The target was an oxidoreductase from a Gammaproteobacteria bacterium.

Target sequence: MADQPRLRKPDTRTALAELLSQMRATFPLDAPDSRLCNLDCNGCSKKLLEFLEMQIEDWERRLGEGETPTFGDLEKLGRMARKIHRALVRNGVLSPDRNPEARS

Starting minibinder sequence: SSYEEELERLLREADSSDALDEMLSRVYTKYITFAIFFPEDVRRRLARRVIEFLRRVAREDPELAPYAREMIREIERGMQ

The two are predicted to dock like this:
């Protein structure tokens, strides 16, 4: 039996921290309510941003407590962020740079 | 886009690198963070490219193989 007392595990804590940082840099989490509702032609972007911020804050707390996320956790959060980004671009809340599906 | 181009560049670097543990972490982190911006067709194409790299890791590095296989499973779940 191979004696491998320690495996070289990918650093999912760092990966999640970088994802959370990217999300805070990308999404207008502090936008005023009146602005979001007036721009939102297909739904309420405020609810999406509130949900997203709750997820960010939950994970920031869990990381600070020493939790190690799974790859499933990372994929789920990334998938959620992608869906919300697309919706906010469609609603005119975000103006992404040169993404072909986004308004410039 | 620059995010798409940057990830493709990293994947080419990974193809020629023997530092699989470092490349695994860098490739996965960039994919997860940059995919936020990708149109669905671009995301699917780059996800398949990332999976190709992960399959190589699973073949060549027994210590990393379980992690690479789990990453593949999770990325494939997100492609459904």
């Amino acid at each position: 039996m191979a004696d491998q007392p320690r495996l070289r595990k990918p650093d999912t804590r760092t990966a999640l921290a970088e994802l959370l940082s990217q999300m805070r840099a990308t999404f207008p989490l502090d936008a005023p309510d009146s602005r979001l509702c007036n721009l939102d032609c297909n739904g309420c972007s405020k609810k999406l941003l509130e949900f997203l911020e709750m997820q960010i804050e939950d994970w920031e707390r869990r990381l600070g407590e020493g939790e190690t996320p799974t790859f499933g956790d990372l994929e789920k959060l990334g998938r959620m962020a992608r869906k919300i980004h697309r919706a906010l671009v469609r609603n005119g809340v975000l103006s992404p740079d040169r993404n072909p599906e986004a308004r410039s | 886009s620059s995010y798409e181009e940057e990830l493709e560049r990293l994947l080419r670097e990974a193809d020629s690198s023997d530092a699989l543990d470092e490349m695994l972490s860098r490739v996965y982190t960039k994919y997860i963070t940059f995919a936020i911006f990708f149109p669905e067709d671009v995301r699917r194409r780059l996800a398949r490219r990332v999976i190709e790299f992960l399959r190589r890791v699973a073949r060549e590095d027994p210590e990393l193989a379980p992690y690479a296989r789990e990453m593949i499973r999770e990325i494939e779940r997100g492609m459904q």

Nothing here was measured; the structures and the effects on binding were all predicted by computation.

For this binder, the first substitution, p.Glu74Asp in helix 4, was predicted to hinder binding. Glu74 had rested against the target's Phe71, Gly72 and Glu75, and the shorter aspartate traded the Gly72 packing for a hydrogen bond to its backbone. Binder Tyr28 also lost target Leu74, and binder Ile32 lost target Glu75. With the charge unchanged, reach was probably what mattered. The starting design remained the parent sequence.

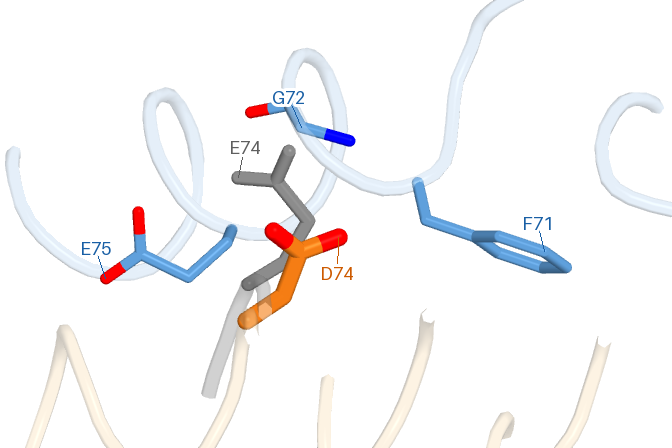
The p.Glu74Asp site, with the old side chain gray, the new one orange, and target Phe71, Gly72 and Glu75 blue. Here and below, any dashes link polar atoms that lie close in one sampled model; the text goes by what most predictions agree on, which may be fewer bonds.

What p.Pro39Val did to predicted binding, relative to the parent sequence, was essentially nothing. Neither residue made a lasting contact from this loop position, and binder Thr33 slipped away from target Gln22 at no apparent cost. The valine was not kept.

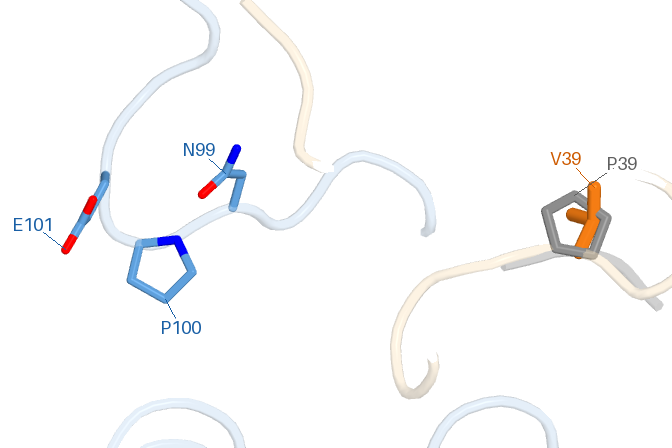
The p.Pro39Val substitution, shown with target Asn99, Pro100 and Glu101.

Versus the parent sequence, p.Glu74Arg was predicted to be a far weaker binder. Arginine formed a salt bridge with target Glu75, and binder Ser25 gained a hydrogen bond to the backbone of target Asp11. As with aspartate, however, packing against target Gly72 disappeared, along with the contact between binder Ile32 and target Glu75. Close fit seemed to count for more than complementary charge, and the variant was dropped.

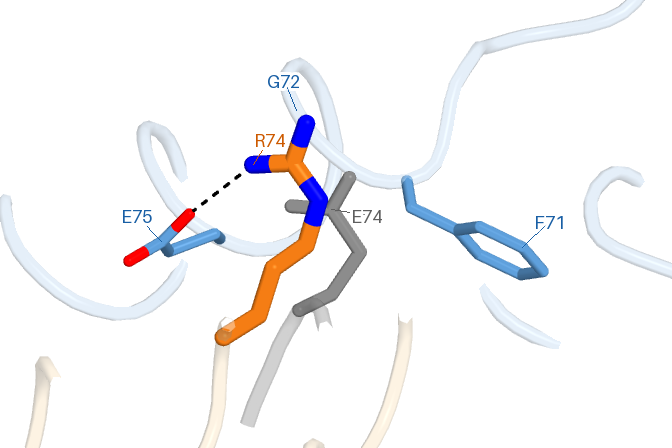
The p.Glu74Arg substitution beside target Phe71, Gly72 and Glu75.

The p.Tyr28Phe variant's modelled grip on the target was tighter than before. Removing the hydroxyl from this helix 2 residue cost a hydrogen bond to target Glu75, but the ring stayed against target Phe71 and Leu74, a hydrophobic patch that may suit phenylalanine better. Elsewhere, binder Tyr3 met target Pro100, binder Lys30 paired with target Glu18, and the backbone of binder Ala35 hydrogen-bonded to target Arg82, while binder Thr33 lost target Gln22. This variant became the parent sequence.

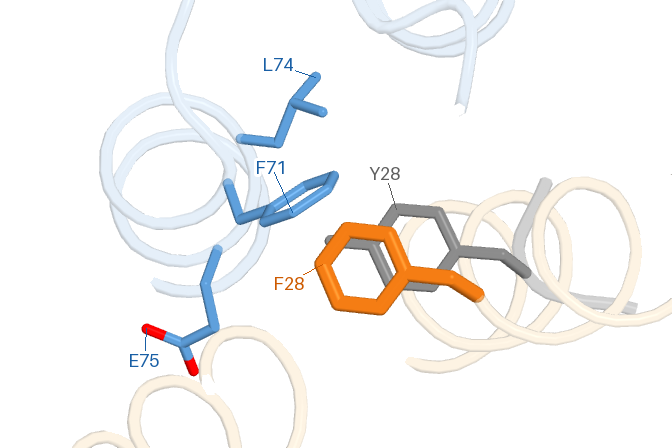
The p.Tyr28Phe substitution with target Phe71, Leu74 and Glu75.

The computed verdict on p.Ile32Gly with p.Phe38Trp was much worse binding. In helix 2, Ile32 had lain against target Leu19 and Glu75, while the backbone of loop residue Phe38 had hydrogen-bonded to target Arg82. The variant could not be placed reliably on the target and was discarded. Glycine removes packing surface and tends to destabilize helices, but the bulkier tryptophan could also have been responsible.

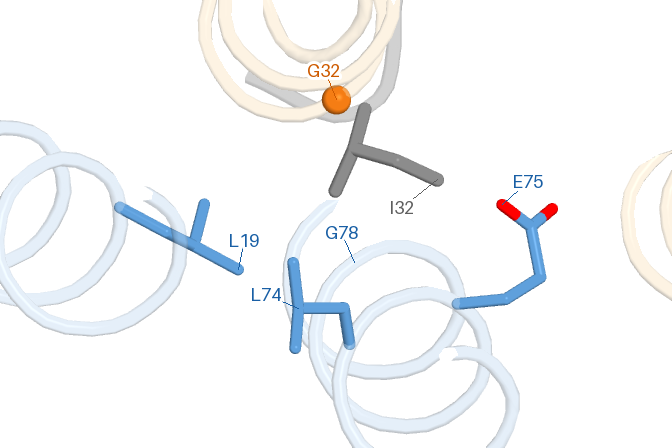
The p.Ile32Gly site with target Leu19, Leu74, Glu75 and Gly78.

The predicted effect of p.Ile36Trp with p.Asp61Glu was strongly negative. In helix 2, Ile36 had contacted target Ala81 and His85; tryptophan added Gln22, Met23, Thr26, Phe27 and Arg82. Loop residue 61, which had no stable partner in the parent sequence, reached target Leu7, and binder Ile32 shifted from target Glu75 to Leu74. The indole may have wedged the helix out of position, though the added contacts did not themselves explain the loss. Neither substitution was retained.

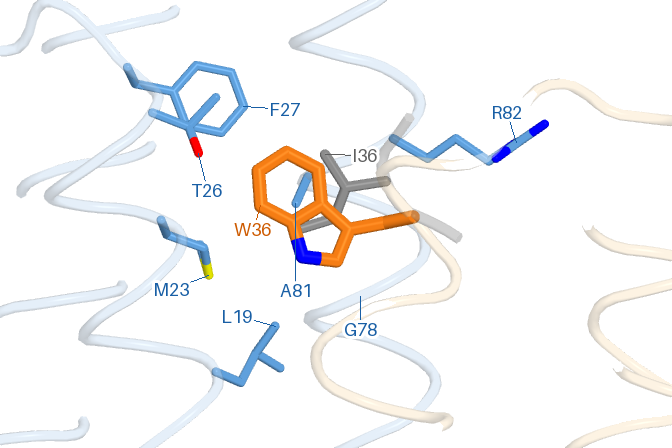
The p.Ile36Trp substitution among target Leu19, Met23, Thr26, Phe27, Ala81 and Arg82.

For this binder, p.Thr33Ile with p.Pro39Ser was predicted to help binding. Isoleucine kept threonine's contacts from helix 2 to target Glu18 and Leu19 and added Gln22, whereas residue 39 only grazed target Arg82 before and after. Binder Thr29 and Lys30 lost their contacts with target Glu18, and binder Ile32 lost target Leu19. Extra nonpolar surface at position 33 was a plausible explanation, although the trial did not separate the substitutions. Both entered the parent sequence.

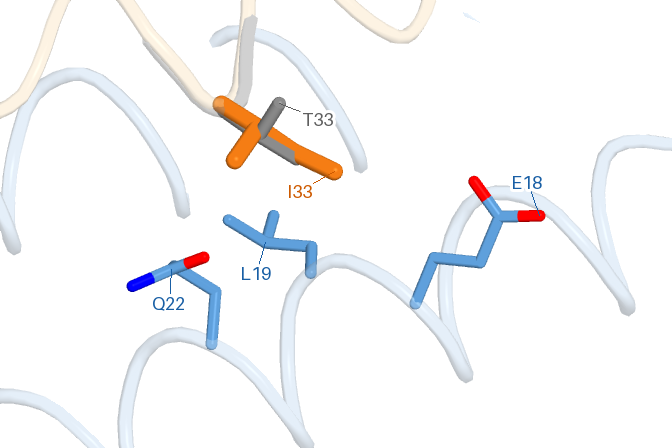
The p.Thr33Ile substitution with target Glu18, Leu19 and Gln22.

What p.Ile32Thr did to predicted binding was reduce it. Isoleucine had pressed against target Glu75, while the smaller, more polar threonine merely brushed Leu19, Leu74, Glu75 and Gly78. Both side chains are beta-branched, so the site probably needed the nonpolar bulk. Ile32 stayed.

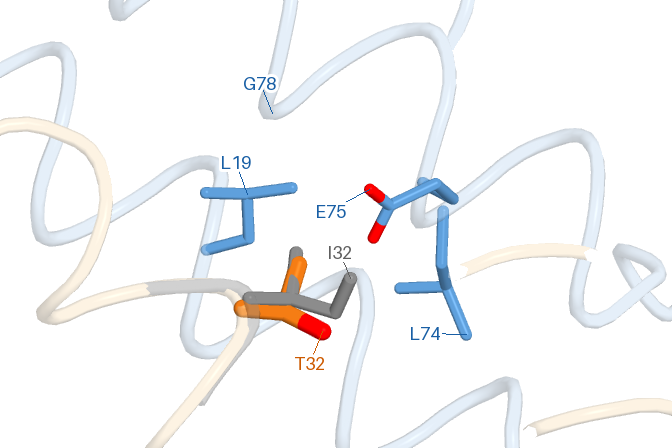
The p.Ile32Thr substitution amid target Leu19, Leu74, Glu75 and Gly78.

Versus the parent sequence, p.Ser2Pro with p.Ala35Ser was expected to bind about equally well. Proline removed a hydrogen bond from helix 1 to target Asn99, while residue 35 in helix 2 went from a glancing contact with target Arg82 to a hydrogen bond through its own backbone. These changes were either minor or offsetting, and neither was adopted.

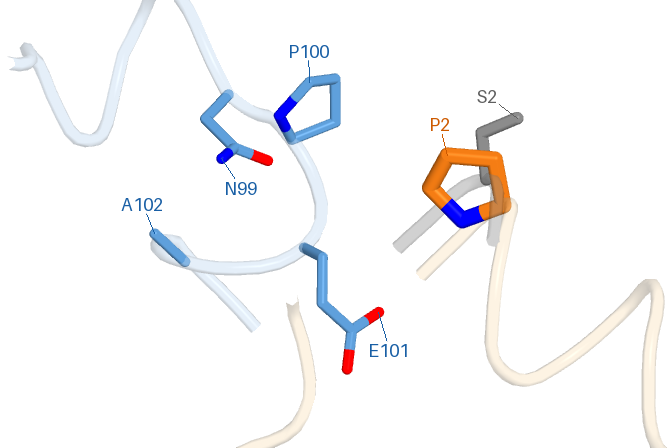
The p.Ser2Pro substitution with target Asn99, Pro100, Glu101 and Ala102.

With p.Glu63Arg and p.Glu74Lys, the modelled grip was far looser than before. Binder Glu63 had formed a salt bridge from its loop to target Arg8, and Glu74 had sat against target Phe71, Gly72 and Glu75. No dependable arrangement of the complex emerged for the variant, which was rejected. Repulsion from target Arg8 and a poor fit at binder position 74 were both possible causes.

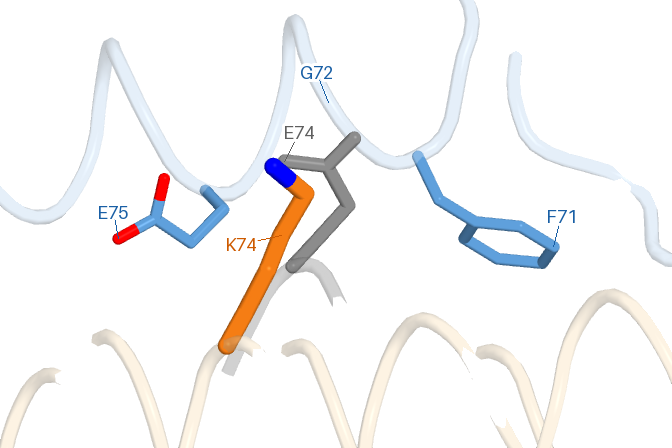
The p.Glu74Lys site with target Phe71, Gly72 and Glu75.

The computed verdict on p.Ser2Pro with p.Ser39Pro was that binding held steady. Pro2 replaced the hydrogen bond to target Asn99 with faint contacts to Asp97 and Asn99, and Pro39 skimmed target Arg82, as serine had, plus Arg86. That proline could return without penalty pointed toward Ile33 as the source of the earlier gain, though it was never tried alone. The parent sequence stood.

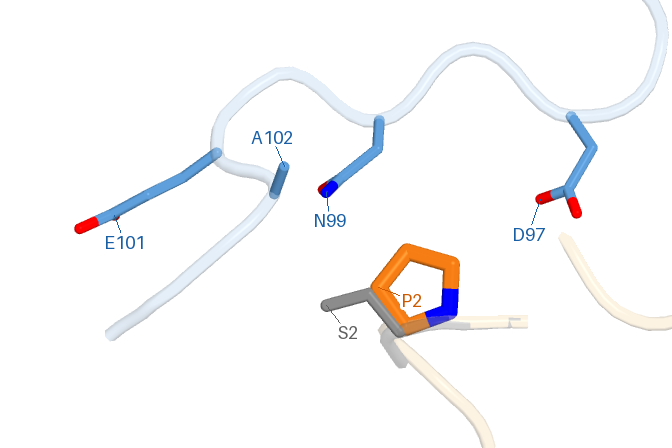
The p.Ser2Pro substitution with target Asp97, Asn99, Glu101 and Ala102.

The predicted effect of p.Glu70Tyr was neutral. Glutamate and tyrosine both leaned on target Phe71 from helix 4, so the ring found no new partner. That phenylalanine was perhaps already well covered by other binder side chains, and Glu70 was left in place.

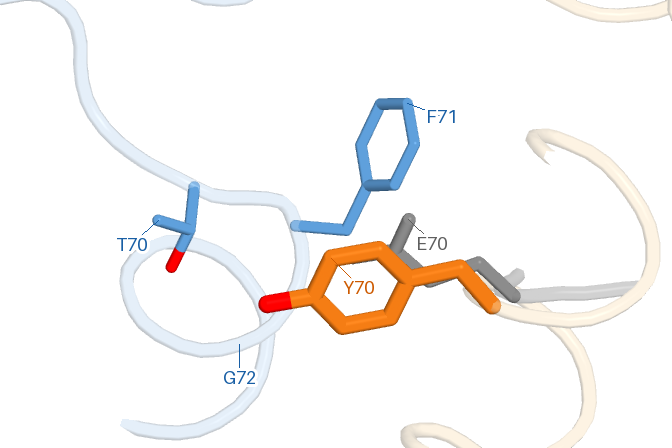
The p.Glu70Tyr substitution beside target Thr70, Phe71 and Gly72.

For this binder, p.Ser39Asp with p.Arg43Tyr was computed to be binding-neutral. Tyrosine preserved the packing from helix 3 against target Arg82 while removing a nearby like charge, and aspartate stayed as marginal to that arginine as serine had been. Binder Ile32 also regained target Leu19. The contacts did not explain why the better charge match brought no benefit, and the pair was set aside.

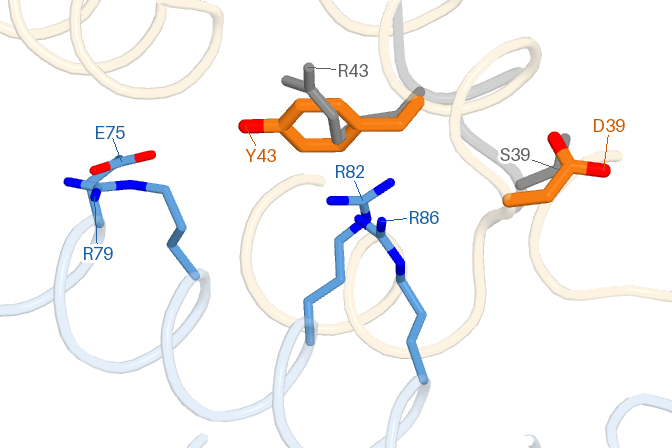
The p.Arg43Tyr and p.Ser39Asp substitutions with target Glu75, Arg79, Arg82 and Arg86.

Relative to the parent sequence, p.Glu40Arg with p.Glu74His did essentially nothing to predicted binding. Residue 40 in helix 3 gave up its salt bridge to target Arg82 for a slight touch on Arg86. Histidine kept the packing against target Phe71, Gly72 and Glu75 and added a hydrogen bond to the Gly72 backbone. Aspartate and arginine had both lost the Gly72 packing, so this suggested that position 74 depended more on shape than on negative charge. Neither substitution was carried forward.

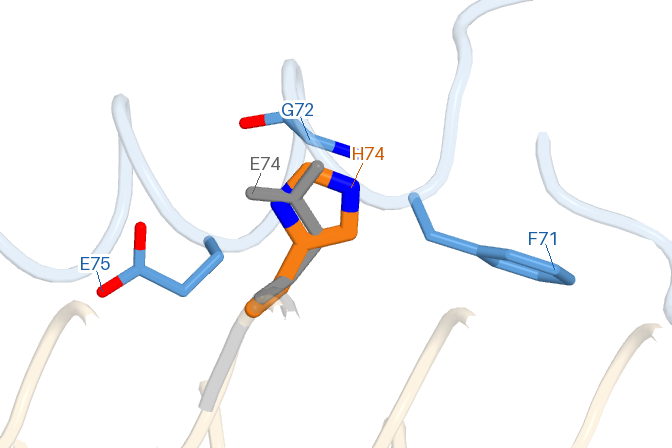
The p.Glu74His substitution with target Phe71, Gly72 and Glu75.

With p.Glu6Met and p.Glu40Ala, the modelled grip was no tighter or looser than before. Methionine in helix 1 just reached target Glu101, where glutamate had made no consistent contact, and binder Tyr3 gained a hydrogen bond to target Asn99. Ala40 only brushed target Arg82 and Arg86, so the lost salt bridge again looked dispensable. The parent sequence was unchanged.

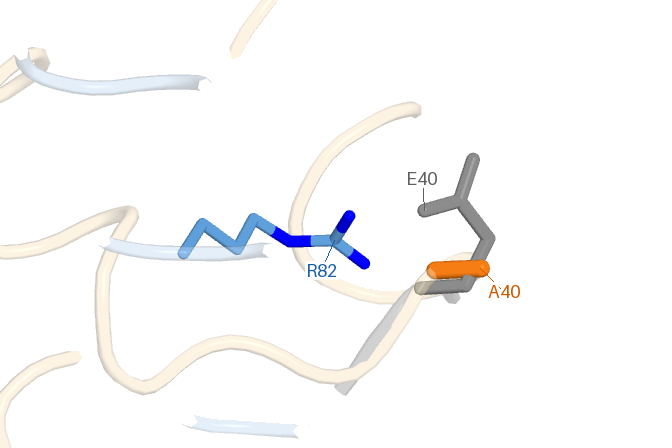
The p.Glu40Ala substitution with target Arg82.

The computed verdict on p.Leu24Tyr was steady binding. Tyrosine preserved leucine's contact from helix 2 to target Pro10 and added a hydrogen bond to the backbone of target Arg8. That bond may only have repaid the cost of taking the hydroxyl out of water, and Leu24 was kept.

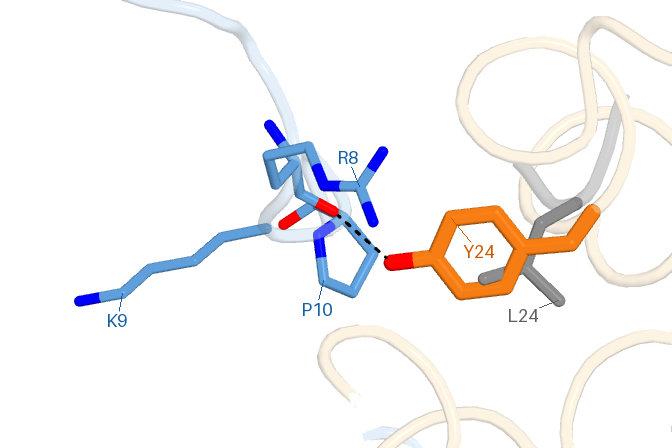
The p.Leu24Tyr substitution with target Arg8, Lys9 and Pro10.

The best design overall carried p.Tyr28Phe, p.Thr33Ile and p.Pro39Ser. Its interface was modelled with confidence, and it was predicted to bind better than the starting design.

Final sequence: SSYEEELERLLREADSSDALDEMLSRVFTKYIIFAIFFSEDVRRRLARRVIEFLRRVAREDPELAPYAREMIREIERGMQ

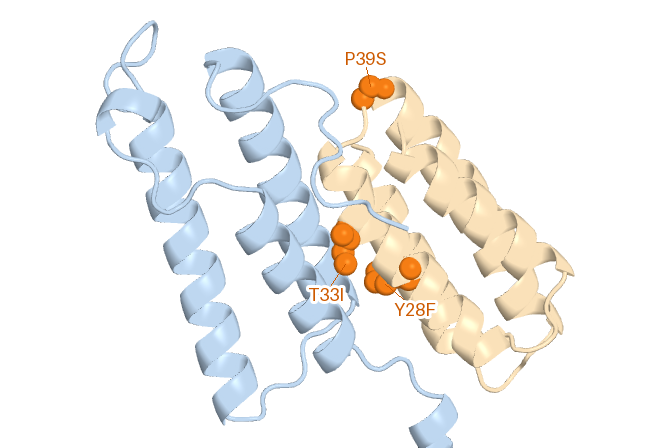
The whole final complex, with the target pale blue, the binder pale orange, and side chains that differ from the start as orange spheres.

The predictions favored a largely hydrophobic face on binder helix 2: phenylalanine at 28 against target Phe71 and Leu74, and isoleucines at 32 against Glu75, at 33 against Glu18, Leu19 and Gln22, and at 36 against Ala81 and His85. In helix 4, they favored a residue at 74 that lay snugly against target Gly72, as glutamate and histidine did. Binder Phe37, Tyr67 and Met71 supplied further packing but were never varied, and the acidic Asp21, Asp61 and Glu63 surrounded target Arg8. Binder positions 2, 6, 24, 35, 39, 40, 43 and 70 tolerated the substitutions tried.

The predictions argued against shrinking Ile32 or placing aspartate or arginine at 74. From paired substitutions only, they also cautioned against tryptophan at 36 or 38, glutamate at 61, arginine at 63 and lysine at 74. On this surface, they tended to reward well-fitted packing over additional hydrogen bonds or salt bridges.